# Mutating a minibinder against SepF

The target is the cell division protein SepF from Synechococcus.

Target sequence: MIFCFLPPELLILHCSKHADAFIAGAAIREQKSVLINTQAMEPKAAQRLLDFVAGAVHALSGNALRISADCFLFTPYQVLVDLMPSDELDFVHT

Starting binder sequence: DVDMELEREVDGDLLILTATFVDVNGEPAIMVLIVDPELVSEEEAIEYMREYIRRYNERKRLQ

A model of the two together, with the target as the first chain:
């Protein structure tokens, strides 16, 4: 077994279809954070997936943050989140 | 010095650091820091996390 002795606190998903939203929702329900990359999705499908996950996260009083155009972080309410460099610089510029 | 358990993940051009720690009230807490490693070294990011947690605990102590 090559993973940590505890479940990962963060799940990274490169989503390709709407059903991948279920994986994200389940992780949030288990008090994990989820980084979602939608680069491989059609924009309309990506929006539907993100709306579903954001709705599920909102129902649990969690947090949603857009990291870049195609990258989004969703966390349970107790997780502190920050970006580096600070929000003075945009991570998406390249 | 702040006691934290650090996990490190890399996804494409992002460095993701997750710190697990115990706050001043004895409650478990988690911080996630998303880092652009082209602009910030991992060592600088870890130090930023320690300072962030230190400030968080100071604010919580005053409540």
């Amino acid at each position: 077994m090559i993973f940590c002795f505890l479940p990962p606190e963060l799940l990274i998903l490169h989503c390709s279809k709407h059903a991948d939203a279920f994986i994200a929702g389940a992780a949030i329900r288990e008090q994990k954070s989820v980084l979602i990359n939608t680069q491989a999705m059609e924009p309309k499908a990506a929006q539907r997936l993100l709306d579903f996950v954001a709705g599920a996260v909102h129902a649990l009083s969690g947090n949603a943050l857009r990291i870049s155009a195609d990258c989004f972080l969703f966390t349970p309410y107790q997780v502190l989140v920050d970006l580096m460099p600070s929000d003075e610089l945009d991570f998406v510029h390249t | 010095d702040v006691d934290m358990e650090l996990e490190r993940e890399v996804d494409g051009d992002l460095l993701i650091l997750t710190a697990t720690f115990v706050d001043v009230n004895g409650e478990p807490a988690i911080m996630v820091l998303i880092v652009d490693p082209e602009l910030v070294s991992e060592e600088e990011a870890i130090e930023y996390m320690r300072e962030y947690i230190r400030r968080y605990n100071e604010r919580k102590r005053l409540q």

All structures and binding outcomes here are computed predictions, and none has been measured in an experiment.

## 1. Tyrosine 48 to lysine

Suppose someone mutates the binder's tyrosine 48 to lysine. Is that an upgrade for binding?

Prediction: No, a downgrade. In the parent sequence, meaning the best design so far, Tyr48 sits on the helix, hydrogen-bonds to target Asp82 and rests against Asp82 and Met84. Lysine could in principle pair with the aspartate, but this variant cannot be placed reliably on the target. A flexible, charged chain seems a poor substitute for the ring and its hydroxyl.

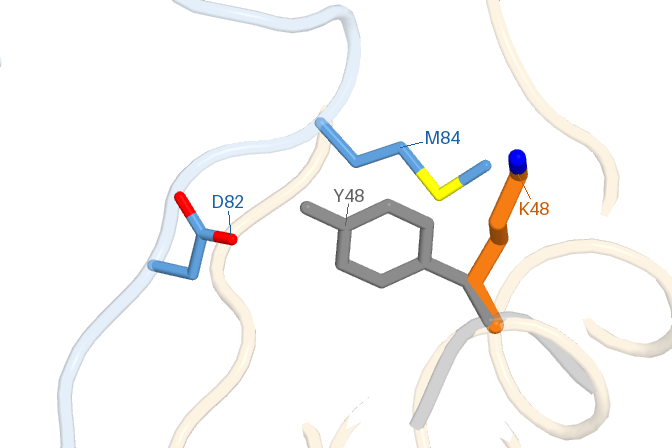
Tyrosine 48 to lysine, overlaid on the parent's pose, with the old side chain gray, the new one orange and target Asp82 and Met84 blue. Only one of the repeated predictions is pictured each time, with dashes for its possible hydrogen bonds; a bond that most other predictions lack is treated as absent in the text.

## 2. Methionine 31 to isoleucine

Does mutating methionine 31 to isoleucine strengthen binding to the target?

Prediction: No, modelled binding gets weaker. Met31, on the binder's third strand, lies against target Leu80. Isoleucine is also hydrophobic, yet the variant has no dependable bound structure, which suggests that methionine's length or flexibility matters.

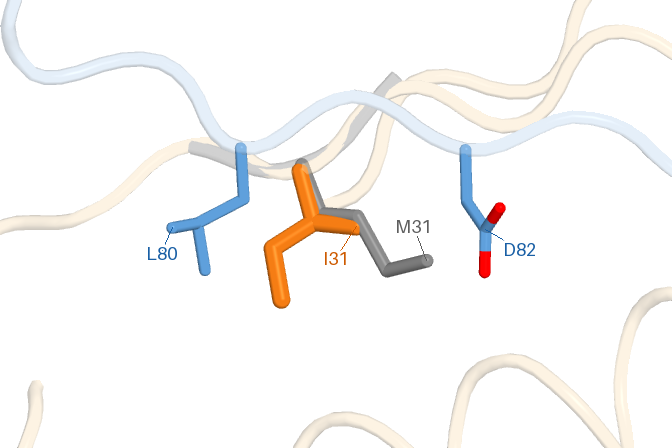
Methionine 31 to isoleucine, overlaid on the parent's pose near target Leu80 and Asp82.

## 3. Aspartate 11 to tryptophan

Should I expect aspartate 11 to tryptophan to boost binding?

Prediction: No, expect little change. Asp11, on the first strand, touches target Ile12 and His14 and hydrogen-bonds to the histidine. Tryptophan loses that bond while reaching further, to target Leu35, Ile36, Asn37 and Cys71, and the binder sits differently. The broader contact may only offset the lost bond, and Asp11 stays.

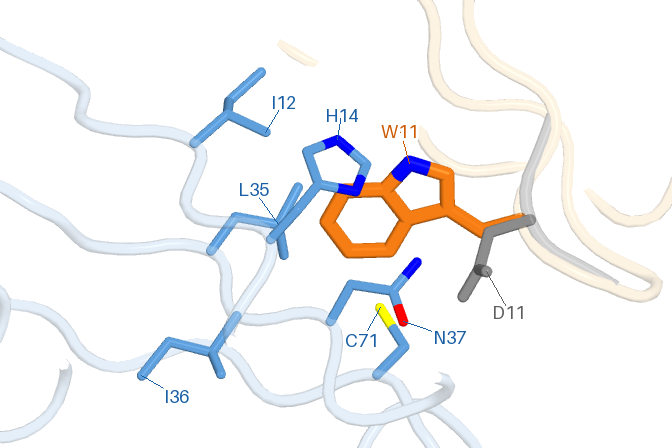
Aspartate 11 to tryptophan, with the parent overlaid on the new pose near target Ile12, His14, Leu35, Ile36, Asn37 and Cys71.

## 4. Leucine 14 to serine

Suppose someone changes leucine 14 to serine. Would that be an upgrade?

Prediction: No, a large downgrade. Leu14, on the second strand, only grazes target Leu35, Ile67 and Cys71, but with serine the binder's placement becomes uncertain. A small polar residue may leave this hydrophobic patch uncovered or destabilize the binder's own strand.

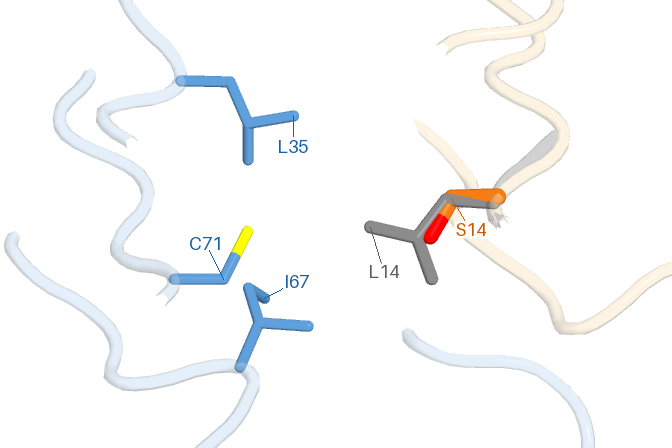
Leucine 14 to serine, overlaid on the parent's pose near target Leu35, Ile67 and Cys71.

## 5. Valine 35 to aspartate

Does valine 35 to aspartate tighten the binder's hold?

Prediction: No, the computed hold weakens. Val35, on the third strand, brushes target Met84, and the variant yields no trustworthy complex. Aspartate forms strands less readily than valine and puts a charge near a nonpolar side chain, either of which could explain the decline.

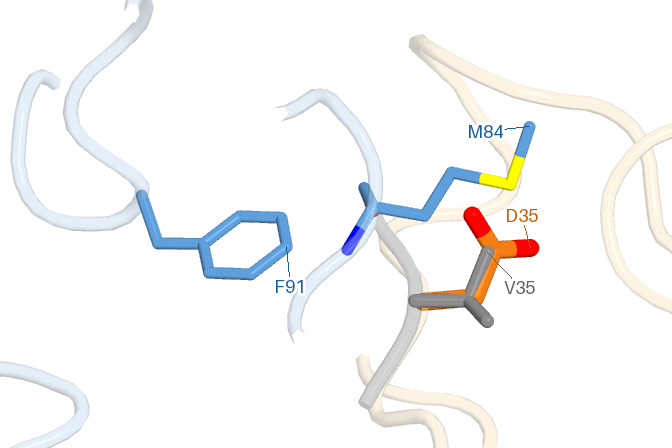
Valine 35 to aspartate, overlaid on the parent's pose near target Met84 and Phe91.

## 6. Leucine 33 to histidine

Should I expect a boost from leucine 33 to histidine?

Prediction: No, expect a steep decline. Leu33 meets target Asp82, Leu83 and Met84, while its neighbors on the third strand make backbone hydrogen bonds to target Leu80, Asp82 and Met84. With histidine, no convincing arrangement emerges. A polar ring probably fits badly in the middle of this strand pairing.

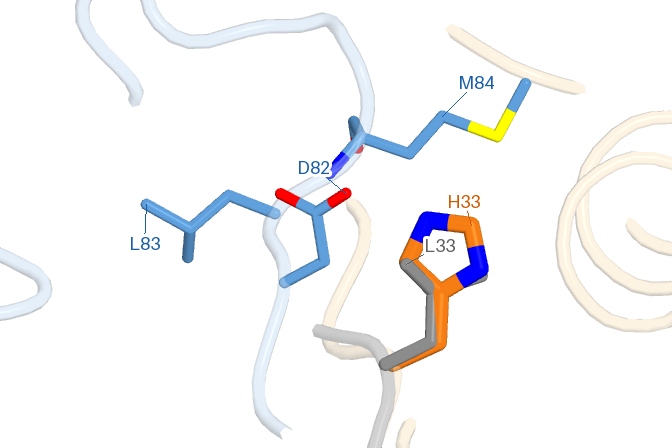
Leucine 33 to histidine, overlaid on the parent's pose near target Asp82, Leu83 and Met84.

## 7. Leucine 39 to isoleucine

Suppose the mutation is leucine 39 to isoleucine. Is that an upgrade?

Prediction: No, a step down. Leu39 lies in the loop after the third strand and leans on target Pro85. The variant's position on the target is unclear, so its contacts offer no explanation. Branching closer to the backbone may suit this loop poorly.

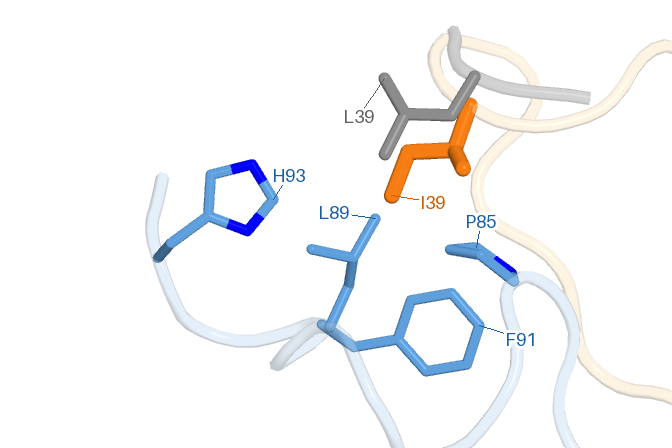
Leucine 39 to isoleucine, overlaid on the parent's pose near target Pro85, Leu89, Phe91 and His93.

## 8. Glutamate 5 to lysine

Does glutamate 5 to lysine strengthen binding?

Prediction: No, predicted binding gets weaker. Neither residue at this first-strand position touches the target consistently. Even so, the binder shifts, and its Ile30 loses contact with target Val79. The charge reversal presumably acts indirectly, perhaps through interactions within the binder.

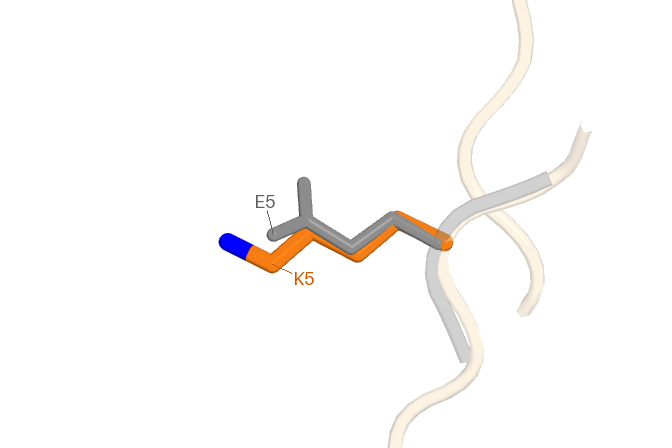
Glutamate 5 to lysine, with the parent overlaid on the new pose and no target residue near enough to draw.

## 9. Methionine 31 to arginine

Should I expect methionine 31 to arginine to improve binding?

Prediction: No, expect a sharp drop. Methionine gives target Leu80 a nonpolar partner, whereas the arginine variant has no reliable binding mode. Arginine is also long and flexible, so those traits alone appear insufficient when the chain ends in a bulky charged group.

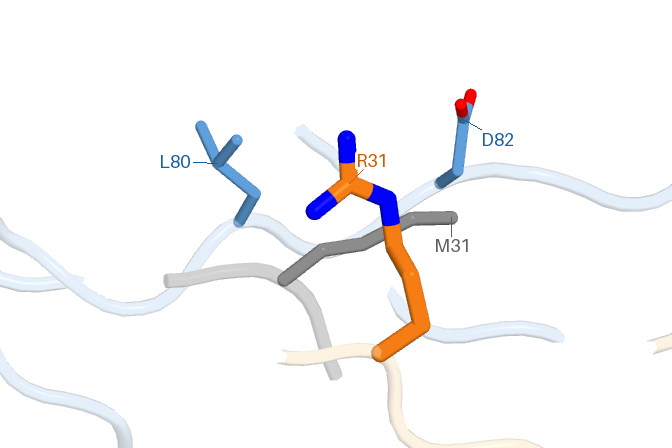
Methionine 31 to arginine beside target Leu80 and Asp82.

## 10. Isoleucine 16 to leucine

Suppose someone switches isoleucine 16 to leucine. Would binding get an upgrade?

Prediction: No, more of a wash. From the second strand, both side chains reach target Leu10 and Leu35. This hydrophobic patch seems to accept either shape, and the starting design remains the parent sequence.

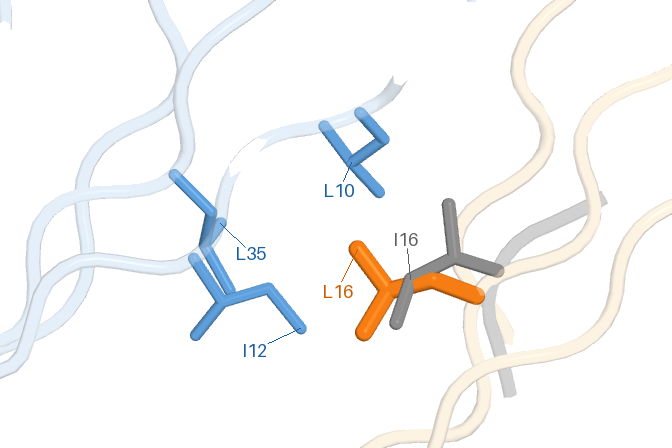
Isoleucine 16 to leucine beside target Leu10, Ile12 and Leu35.

## 11. Valine 32 to isoleucine

Does valine 32 to isoleucine strengthen binding to the target?

Prediction: Yes, it greatly strengthens modelled binding. Both residues, on the third strand, touch target Val79 and form backbone hydrogen bonds with target Leu80 and Asp82, so the contacts alone do not explain the gain. Isoleucine keeps valine's strand-favoring branch and adds a carbon, which may fill hydrophobic space more snugly. This variant becomes the parent sequence.

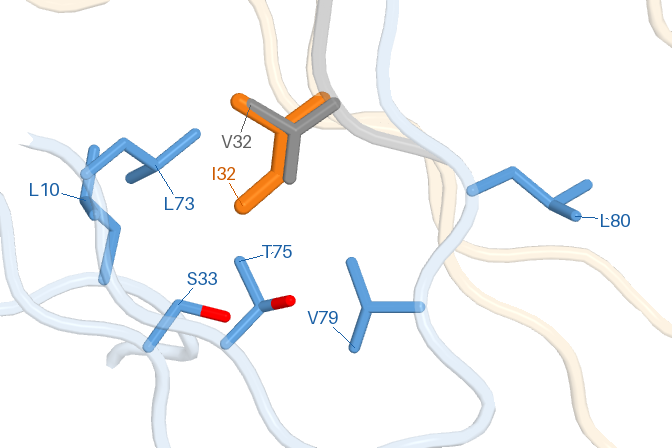
Valine 32 to isoleucine among target Leu10, Ser33, Leu73, Thr75, Val79 and Leu80.

## 12. Methionine 31 to tryptophan

With Ile32 in place, should I expect methionine 31 to tryptophan to boost binding?

Prediction: No, expect a large decline. Tryptophan keeps the contact with target Leu80 and adds one with Asp82. However, binder Tyr48 no longer rests against that aspartate, and binder Tyr52 loses both target residues. The large ring appears to crowd the helix tyrosines away from their partners.

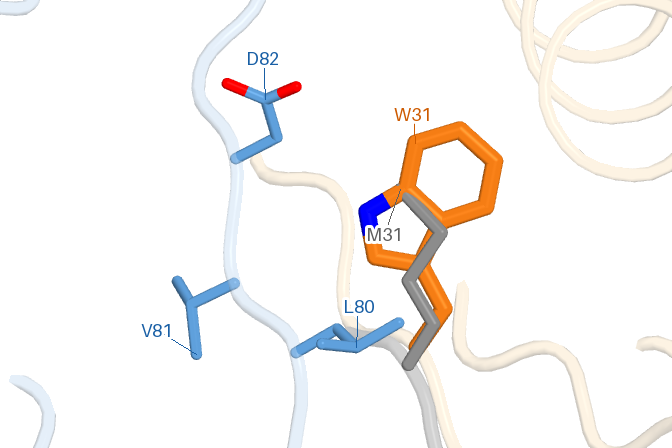
Methionine 31 to tryptophan beside target Leu80, Val81 and Asp82.

## 13. Methionine 31 to histidine

Suppose someone mutates methionine 31 to histidine. Is that an upgrade?

Prediction: No, a downgrade. Histidine still touches target Leu80, but binder Tyr52 loses contact with target Asp82. Together with the other variants here, this suggests that the site prefers a slender, unbranched, nonpolar side chain.

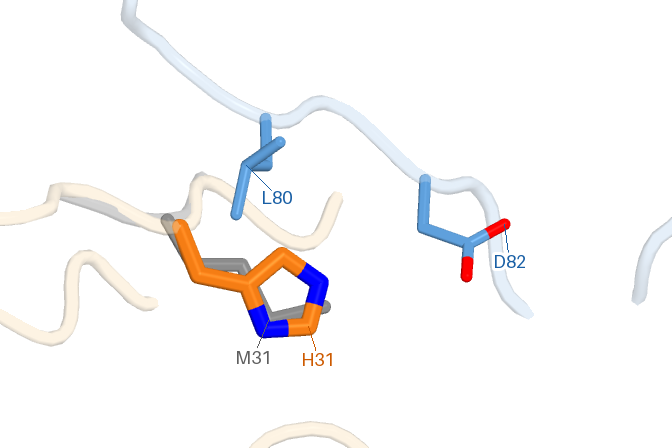
Methionine 31 to histidine beside target Leu80 and Asp82.

## 14. Leucine 14 to valine

Does leucine 14 to valine make binding stronger?

Prediction: No, computed binding stays about the same. In the current parent sequence Leu14 lies against target Ile67, as does valine, and binder Asp11 gains a hydrogen bond to target Asn37 without clear benefit. Given the serine result, hydrophobic character seems to count for more than exact size. Leu14 is kept.

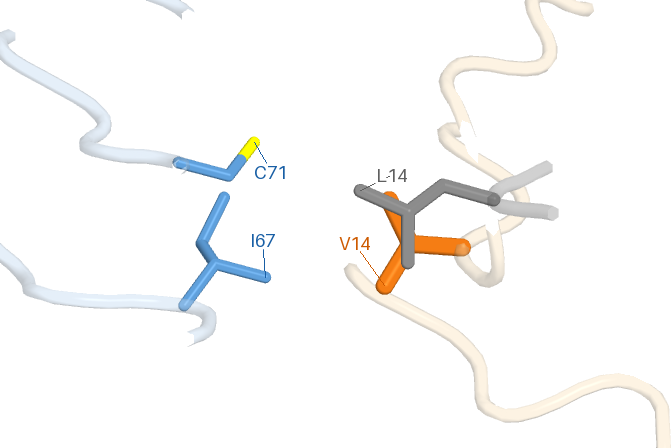
Leucine 14 to valine beside target Ile67 and Cys71.

## 15. Tyrosine 52 to leucine

Should I expect tyrosine 52 to leucine to boost binding?

Prediction: No, expect a decline. From the helix, Tyr52 spans target Leu80 and Asp82. Leucine reaches only the aspartate, and binder Tyr48 stops resting against that same residue. The aromatic ring probably provides reach and helps position its neighbor.

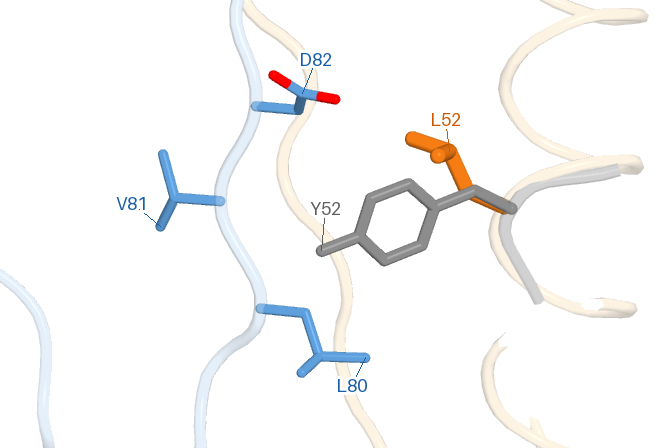
Tyrosine 52 to leucine beside target Leu80, Val81 and Asp82.

## 16. Alanine 45 to arginine

Suppose someone changes alanine 45 to arginine. Would that be an upgrade?

Prediction: No, a step backward. Either residue at this helix position only skims target Met84. Binder Asp11 gains a hydrogen bond to target Asn37, while binder Val40 loses target Pro85. These changes do not clearly explain the result, though arginine may be too bulky for the spot.

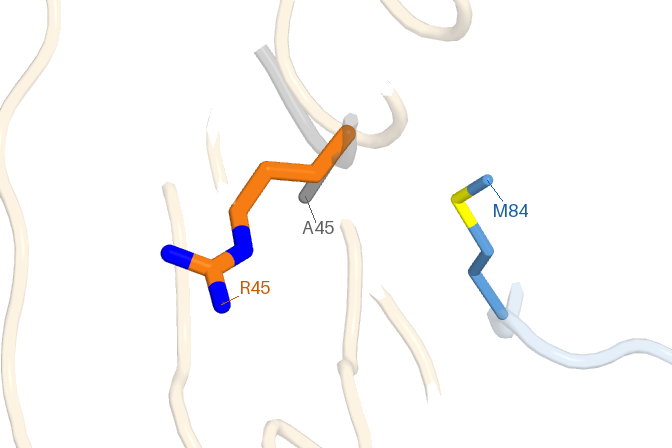
Alanine 45 to arginine beside target Met84.

## 17. Tyrosine 48 to phenylalanine

Does tyrosine 48 to phenylalanine strengthen binding?

Prediction: No, predicted binding gets much weaker. Phenylalanine retains the ring that meets target Asp82 and Met84 in the parent sequence but lacks the hydroxyl, and the variant cannot be positioned with any certainty. The hydrogen bond to Asp82 therefore looks important, and the lysine variant suggests that not just any donor will do.

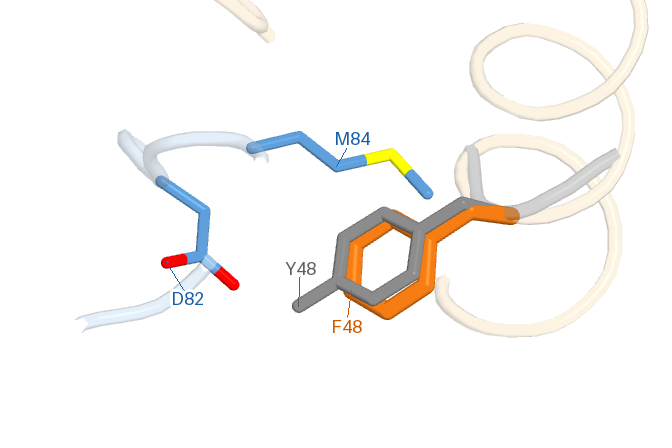
Tyrosine 48 to phenylalanine, overlaid on the parent's pose near target Asp82 and Met84.

## 18. Glutamate 9 to asparagine

Should I expect glutamate 9 to asparagine to boost binding?

Prediction: Yes, a boost is likely. Both residues touch target Ile12 from the first strand, and binder Val40 loses its contact with target Pro85, so no new contact accounts for the gain. A shorter, neutral side chain may sit more comfortably beside the nonpolar isoleucine. Asn9 joins Ile32 in the parent sequence.

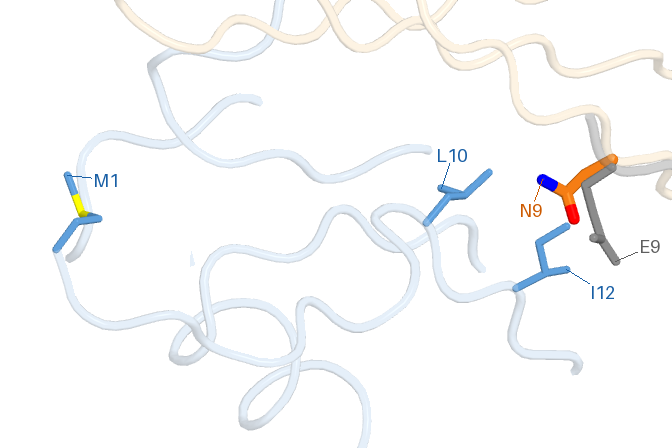
Glutamate 9 to asparagine beside target Met1, Leu10 and Ile12.

## 19. Leucine 39 to isoleucine

Suppose someone mutates leucine 39 to isoleucine with Asn9 and Ile32 present. Is that an upgrade?

Prediction: No, a major downgrade. Isoleucine keeps the loop's contact with target Pro85, and binder Val10 and Val35 pick up target His14 and Met84, respectively. But binder Asn9 and Asp11 both leave target Ile12, and Asp11 loses its hydrogen bond to His14. The altered branching seems to disturb the fit as far away as the first strand, and Leu39 stays.

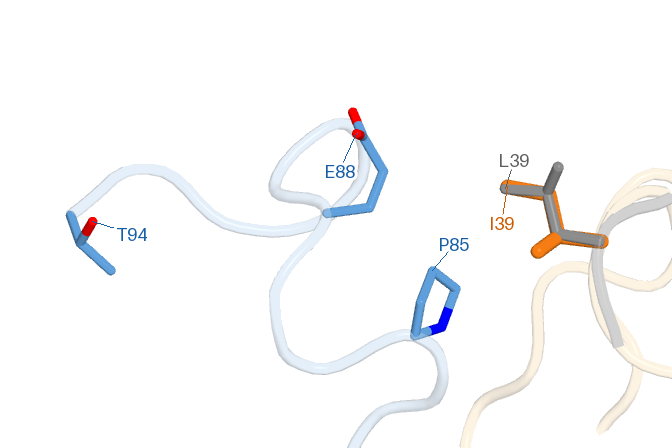
Leucine 39 to isoleucine beside target Pro85, Glu88 and Thr94.

## What SepF wants from a binder

The best design combines valine 32 to isoleucine with glutamate 9 to asparagine. Its interface is modelled with confidence, and its predicted binding is far better than that of the starting design.

Final sequence: DVDMELERNVDGDLLILTATFVDVNGEPAIMILIVDPELVSEEEAIEYMREYIRRYNERKRLQ

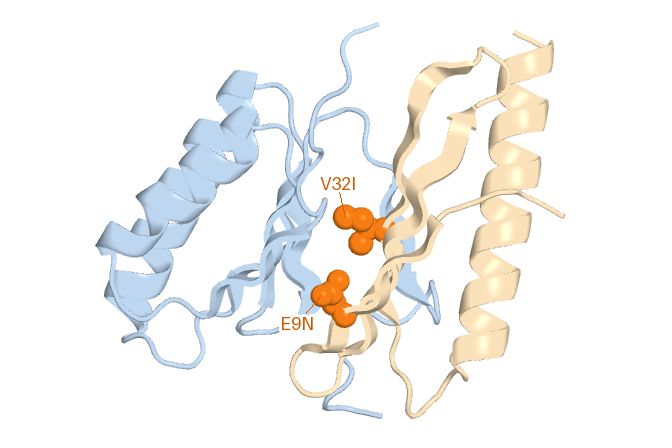
The final complex, with the target pale blue, the binder pale orange and the mutated Asn9 and Ile32 side chains as orange spheres.

The predictions favor a binder that pairs a strand with the target's, using the backbones of Ile30, Ile32, Ile34 and Asp36 to hydrogen-bond with target Leu80, Asp82 and Met84. Along that strand they favor closely fitting nonpolar side chains: methionine at 31, isoleucine at 32, leucine at 33 and valine at 35. On the binder's helix they favor tyrosine at 48, apparently for its bond to target Asp82, and at 52, where it reaches target Leu80 alongside binder Phe21 and Tyr56.

Elsewhere on the binder, they prefer asparagine to glutamate at 9, leucine to isoleucine at 39 and alanine to arginine at 45, while positions 14 and 16 tolerate similar hydrophobic residues. They argue against charged or polar replacements at 14, 31, 33 and 35, rings or branching at 31, and charge reversal at 5. Extra contacts alone do not ensure better predicted binding, especially when existing ones are lost in exchange.